# Fitting a nanobody to a helical site on a DUF721 protein

How does a binder cover a surface where oily and charged side chains lie together? The target, a DUF721 domain-containing protein from a candidate division Zixibacteria bacterium, poses this problem at a largely helical site. Hydrophobic W65, F71, L72 and L76 sit among charged R41, E75 and K79, which are costly to bury without polar partners.

Target sequence: MAREPEKIGGLIAGYLDKLGFSSRLGKQEAVLHWSEIVGPRIAQETQAVRIDGDTLVVKVTQAAWRQQLSFLKGELLAKLDSKLEKGCIKDIRFI

Starting nanobody (VHH): DVQLQASGGGSVQAGGSLRLSCVASQNPSTFLSVGWYRQVPGSQRERVALILEDFINYAGSVEGRFTISRDNAKNSIYLQMNNLKPEDSAVYYCRANLDGQYWGQGTQVTVSS

Folding the sequences together gives this model.
């Protein structure tokens, strides 16, 4: 019976947290769960692509949306902090 | 173009309450986010409360005392401020994001001890 990736990810995150790796896995949760975290309006125009250090890199489909999301960066970081370990993502770069 | 008009500020003694109102030129449900910010002279504006779609968040210093809400039928965004403290004294601004960011005029809140 195949395990669901997100349940496996949660179990591994808990185990790795005990070993001191939780900060890295918290960052990867932002990439894996970006759409669920930001909701459908934002997810429709964006794709989380990678982590550079403490920065989440997000591809944006249109220039107008990139500028709009830059104005929302503080709100998006607050939402990431609510869903992930606080402070594990310190910035978002929109490309 | 979005226009926002904030009101409801005033003077109150510590422990008191105020309700700020912000009337928008269009239905607030059309915005990606709405929020309340405050600023004391010489400091940057700080976010006090936000609504981003269904996500509501507060600054730690006001959590449990302030409540942001909206009434889409009245084109209004509210900040209910309870148990006010002198450190809550500031100019309060409402903000909306749609195709850019838009700010209301400030409304002064003064809390005396």
């Amino acid at each position: 019976m195949a395990r669901e990736p997100e349940k496996i990810g949660g179990l591994i995150a808990g185990y790795l947290d005990k070993l001191g790796f939780s900060s890295r896995l918290g960052k990867q949760e932002a990439v894996l769960h970006w759409s669920e975290i930001v909701g459908p309006r934002i997810a429709q125009e964006t794709q989380a692509v990678r982590i550079d250090g403490d920065t989440l890199v997000v591809k944006v489909t249109q220039a107008a949306w990139r500028q709009q999301l830059s104005f929302l960066k503080g709100e998006l970081l607050a939402k990431l902090d609510s869903k992930l370990e606080k402070g594990c993502i310190k910035d978002i770069r929109f490309i | 173009d979005v226009q926002l008009q904030a009101s409801g500020g005033g003077s109150v003694q510590a422990g008191g309450s105020l309700r700020l109102s912000c009337v928008a030129s269009q239905n607030p449900s059309t915005f990606l986010s709405v929020g309340w910010y405050r600023q004391v002279p010489g400091s940057q504006r700080e976010r006090v409360a936000l609504i981003l779609e269904d996500f509501i968040n507060y600054a730690g210093s006001v959590e449990g005392r302030f409540t942001i809400s909206r009434d889409n039928a009245k084109n209004s965004i509210y900040l209910q401020m309870n148990n006010l403290k002198p450190e809550d004294s500031a100019v309060y601004y409402c903000r909306a994001n749609l195709d850019g960011q838009y700010w209301g005029q400030g409304t002064q809140v003064t809390v005396s001890s």

All structures and binding effects here are predictions; no binder was made or tested. Numbering runs sequentially along each chain, without an antibody scheme. Each variant is built on the reference, the best design so far, and compared with it.

## 1. L50D+L52A

In the binder's CDR2, L50 packs against target E75, and L52 against E75 and L76. With L50D+L52A in place, predicted binding is weaker than for the reference. No reliable pose emerges. An added carboxylate may repel E75, and alanine may leave a gap, but the two effects cannot be separated.

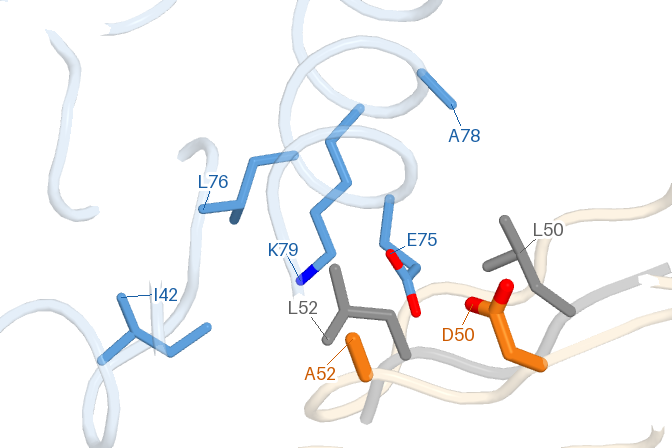
L50D+L52A near target E75, L76 and A78, with old side chains gray, new ones orange and target residues blue. These views use one predicted model apiece and draw its polar contacts as dashes; the text counts only contacts that most of the models share.

## 2. F31D

Binder F31, in CDR1, hydrogen-bonds to target R41 through its backbone. F31D yields a binder predicted to grip less firmly, and its placement becomes uncertain. Aspartate has the same backbone atoms, so the phenyl ring may matter indirectly, by shaping the loop.

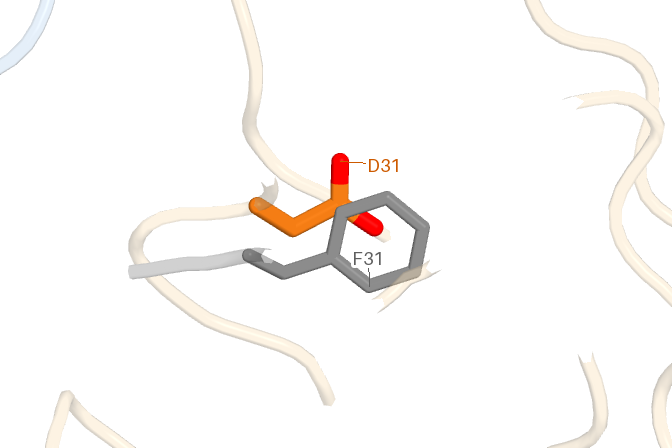
F31D, with no target residue close enough to draw.

## 3. R95K

Binder R95, in CDR3, forms a salt bridge with target E75 and a hydrogen bond to the backbone of F71. Following R95K, the nanobody is expected to bind about as tightly as the reference. Lysine keeps only the salt bridge, suggesting that the backbone bond is dispensable. The reference retains arginine.

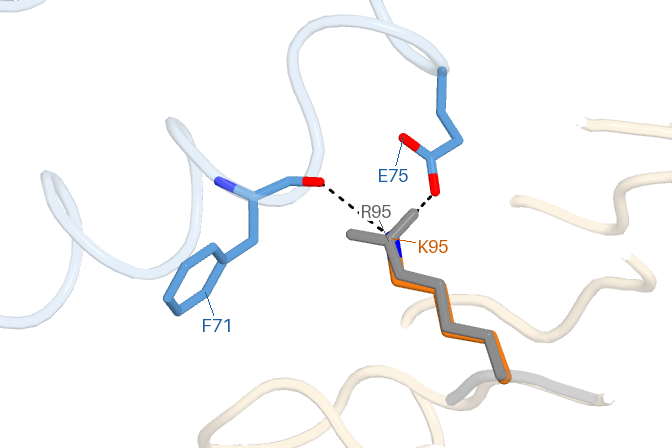
R95K beside target F71 and E75.

## 4. F55Y

Binder F55, in CDR2, rests on target A78, K79 and S82. Prediction places F55Y below the reference, with no dependable pose. Tyrosine adds only a hydroxyl, which may be hard to accommodate at the tip of this ring.

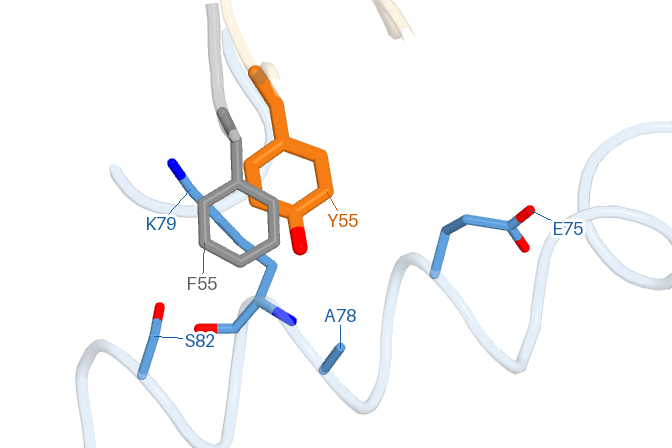
F55Y near target A78, K79 and S82.

## 5. L32N+F55L

Binder L32, in CDR1, nestles among target R41, W65, Q68 and L72, while F55 covers A78, K79 and S82. With L32N+F55L in place, predicted binding falls, and the complex cannot be modelled with confidence. A polar amide in a partly oily niche and a smaller side chain at 55 are both plausible causes.

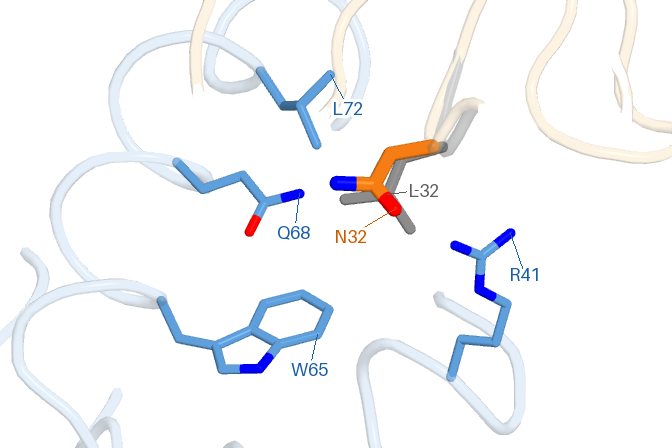
L32N near target R41, W65, Q68 and L72, with the variant laid onto the reference pose.

## 6. E53F

Binder E53, in CDR2, lies against target R41. With E53F in place, computed binding is weaker than for the reference, and no convincing pose is found. Glutamate probably complements this positive neighborhood in a way that a hydrophobic side chain cannot.

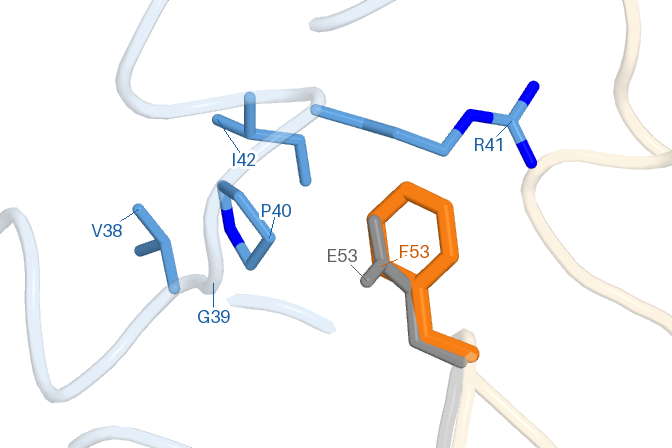
E53F near target G39, R41 and I42, with the variant laid onto the reference pose.

## 7. F55W+D99G

Binder F55 contacts target A78, K79 and S82, whereas D99, in CDR3, only grazes Q68. F55W+D99G yields a binder predicted to grip more firmly, and it becomes the reference.

W55 covers the same patch. The backbone hydrogen bond to target Q68 passes from binder L98 to G99, and binder N97 gains a hydrogen bond to target E75. The broader indole may pack better, and glycine may let the loop settle, but neither can be credited alone.

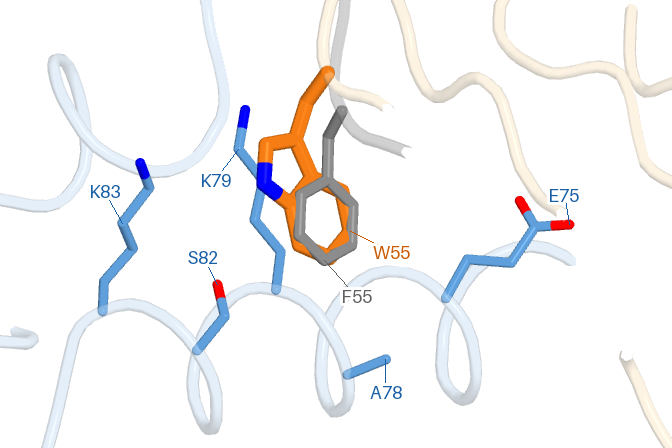
F55W near target A78, K79 and S82.

## 8. E53V+G100R

Binder E53 now packs on target G39 and R41 and hydrogen-bonds to the R41 backbone; G100, in CDR3, brushes F71. Following E53V+G100R, the nanobody is expected to bind less tightly. It adopts a different pose, with V53 against target R41 and W65 and no stable contact for R100. Losing glutamate's hydrogen bond is a plausible cause, though the arginine may contribute.

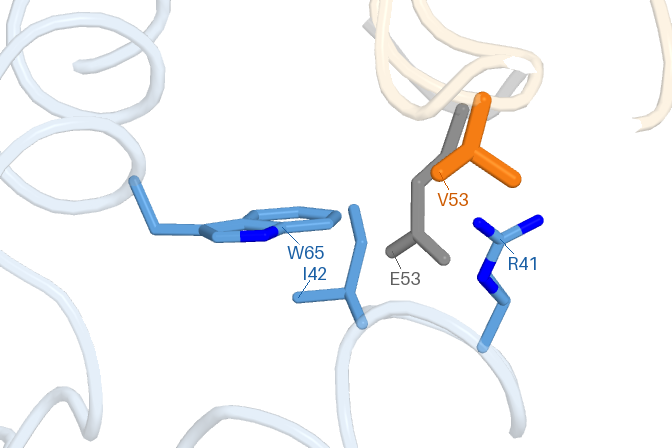
E53V near target R41, I42 and W65, with the reference laid onto the new pose.

## 9. L32Y+L98F

Binder L32 sits among target R41, W65, Q68 and L72, and L98, in CDR3, skims R41 and Q68. Prediction places L32Y+L98F level with the reference, which stands. Y32 keeps all but the Q68 contact, F98 finds no lasting partner, and binder E53 gains a salt bridge with target R41. The niche seems to accept a ring, although gains and losses may cancel.

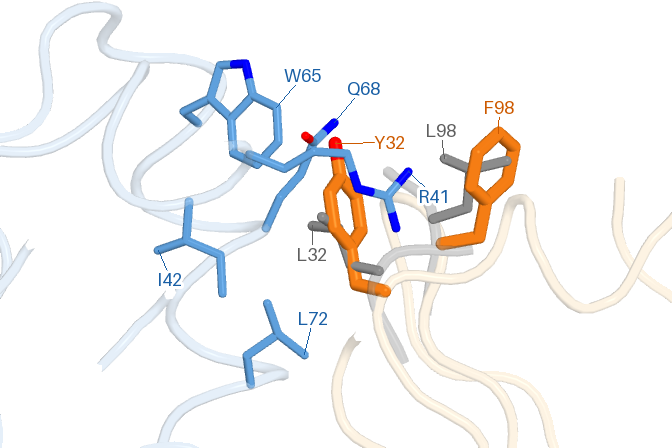
L32Y+L98F near target R41, W65, Q68 and L72.

## 10. L98I

Binder L98 has only glancing contact with target R41 and Q68. With L98I in place, predicted binding stays level, and leucine is kept. Isoleucine just reaches Q68, so side-chain shape probably matters little at this edge.

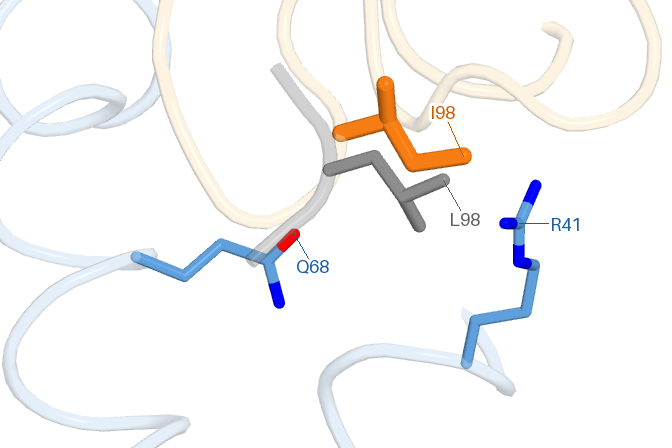
L98I beside target R41 and Q68.

## 11. F31W+G99Y

Binder F31 and G99 make backbone hydrogen bonds to target R41 and Q68, respectively. With F31W+G99Y in place, predicted binding is weaker than for the reference. Both bonds survive, but target E75 loses its hydrogen bonds from binder S33 and N97 and its packing with binder R47. Either larger ring might shift the loops enough to disturb these contacts.

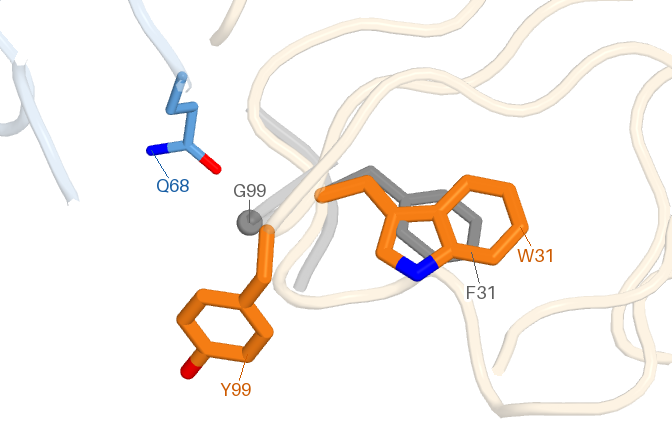
F31W+G99Y, with target Q68.

## 12. G100W

Binder G100 lies at the margin of target F71. G100W yields a binder expected to grip about as firmly as the reference, and it is not carried forward. Tryptophan packs on target Q67 and F71, but that contact may merely repay the cost of restricting a flexible loop.

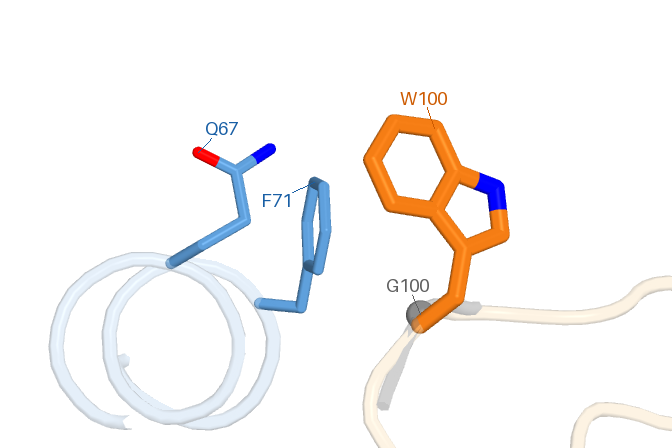
G100W beside target Q67 and F71.

## 13. F31L

Binder F31 still engages target R41 through its backbone. Following F31L, the nanobody is predicted to bind less tightly. That bond persists and binder L32 reaches target I42, but binder S33 and N97 lose their hydrogen bonds to target E75. As with F31D, the inference is that phenylalanine helps position CDR1; hydrophobicity alone seems insufficient.

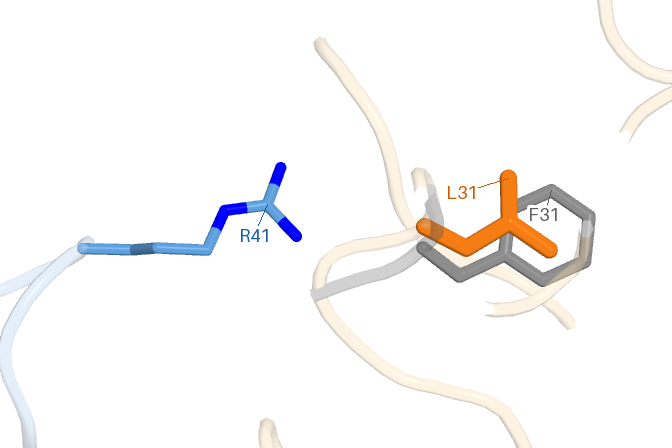
F31L beside target R41.

## 14. G100N

Binder G100 makes only marginal contact with target F71. Prediction places G100N above the reference, and this variant takes over that role. Asparagine only brushes target Q67 and F71, so the contacts do not explain the gain. A small polar residue may simply suit this part of the loop.

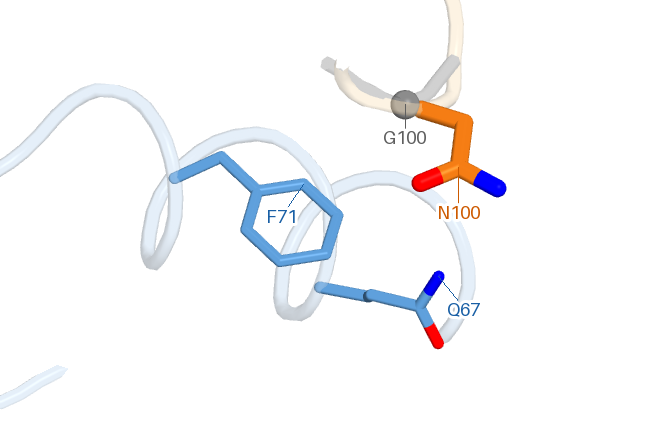
G100N beside target Q67 and F71.

## 15. L50F

Binder L50 packs against target E75. With L50F in place, predicted binding rises, giving a new reference.

The ring spans target E75 and A78. In the binder's framework, Y37 gains a hydrogen bond to E75 and R47 packs on target G74, while binder S33 and N97 give up their bonds to E75. Phenylalanine probably fills the space along the helix better. Since the same bonds vanish in variants 11 and 13, their loss alone evidently does not decide the outcome.

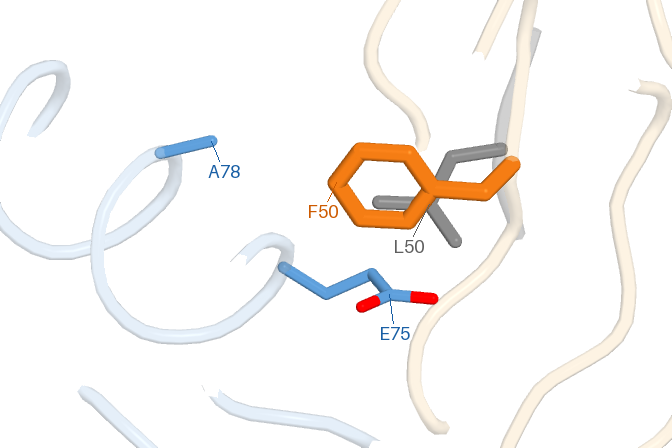
L50F beside target E75 and A78.

## 16. R95K

In the updated reference, binder R95 still pairs with target E75 and bonds to the F71 backbone. With R95K in place, computed binding is about the same, and arginine stays. Lysine again keeps only the salt bridge, while binder S33 and L52 gain packing on target L72 and I42, respectively. Charge appears to be what the two side chains usefully share.

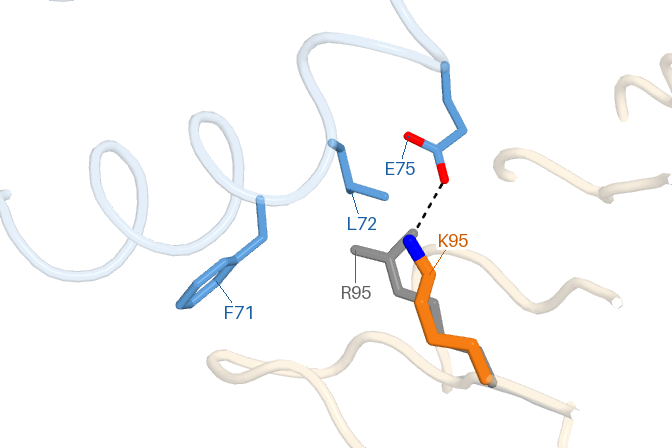
R95K near target F71, L72 and E75.

## 17. N97V

Binder N97, in CDR3, packs against target L72 and no longer bonds to E75. N97V yields a binder predicted to grip more firmly, and the substitution is kept. Valine touches the same leucine, probably offering a better hydrophobic match without the cost of shielding an amide from water.

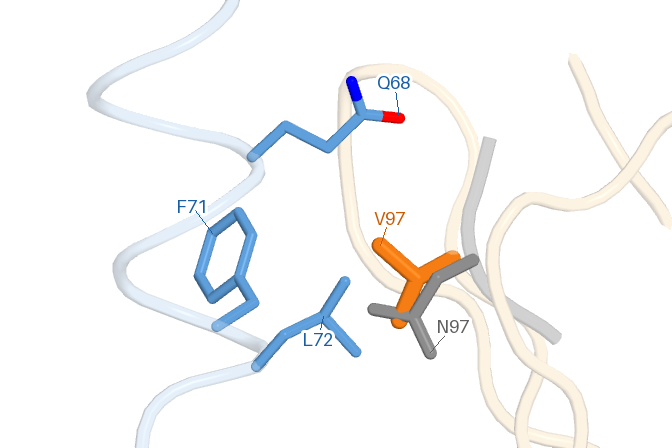
N97V near target Q68, F71 and L72.

## What this target wants from a binder

The best design carries L50F+F55W+N97V+D99G+G100N. Its predicted binding is far better than that of the starting nanobody, and its interface is modelled with confidence.

Final sequence: DVQLQASGGGSVQAGGSLRLSCVASQNPSTFLSVGWYRQVPGSQRERVAFILEDWINYAGSVEGRFTISRDNAKNSIYLQMNNLKPEDSAVYYCRAVLGNQYWGQGTQVTVSS

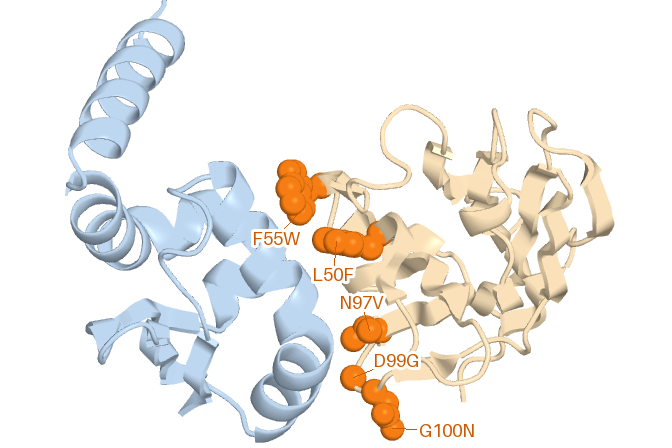
The final complex, with the target pale blue, the binder pale orange and side chains that differ from the start as orange spheres.

The predictions favor hydrophobic cover along the target's helices. Binder L32, L52 and V97 surround target L72, F50 spans E75 and A78, and W55 lies over A78, K79 and S82, although tryptophan's benefit is never isolated from that of D99G.

They also favor polar partners for the target's charged residues. Target E75 takes a salt bridge from arginine or lysine at binder position 95 and a hydrogen bond from binder Y37. Binder E53 bonds to the backbone of target R41 and I42. In the binder's loops, the preferred residues are phenylalanine at 31, glycine at 99 and asparagine at 100, while position 98 appears tolerant.

The models argue against replacing binder F31, putting tyrosine at 55 or making 53 hydrophobic. Paired substitutions also caution, less conclusively, against small or polar residues at 32, 50 and 52. Added bulk at the rim, as in G100W, brings more contact but no predicted gain.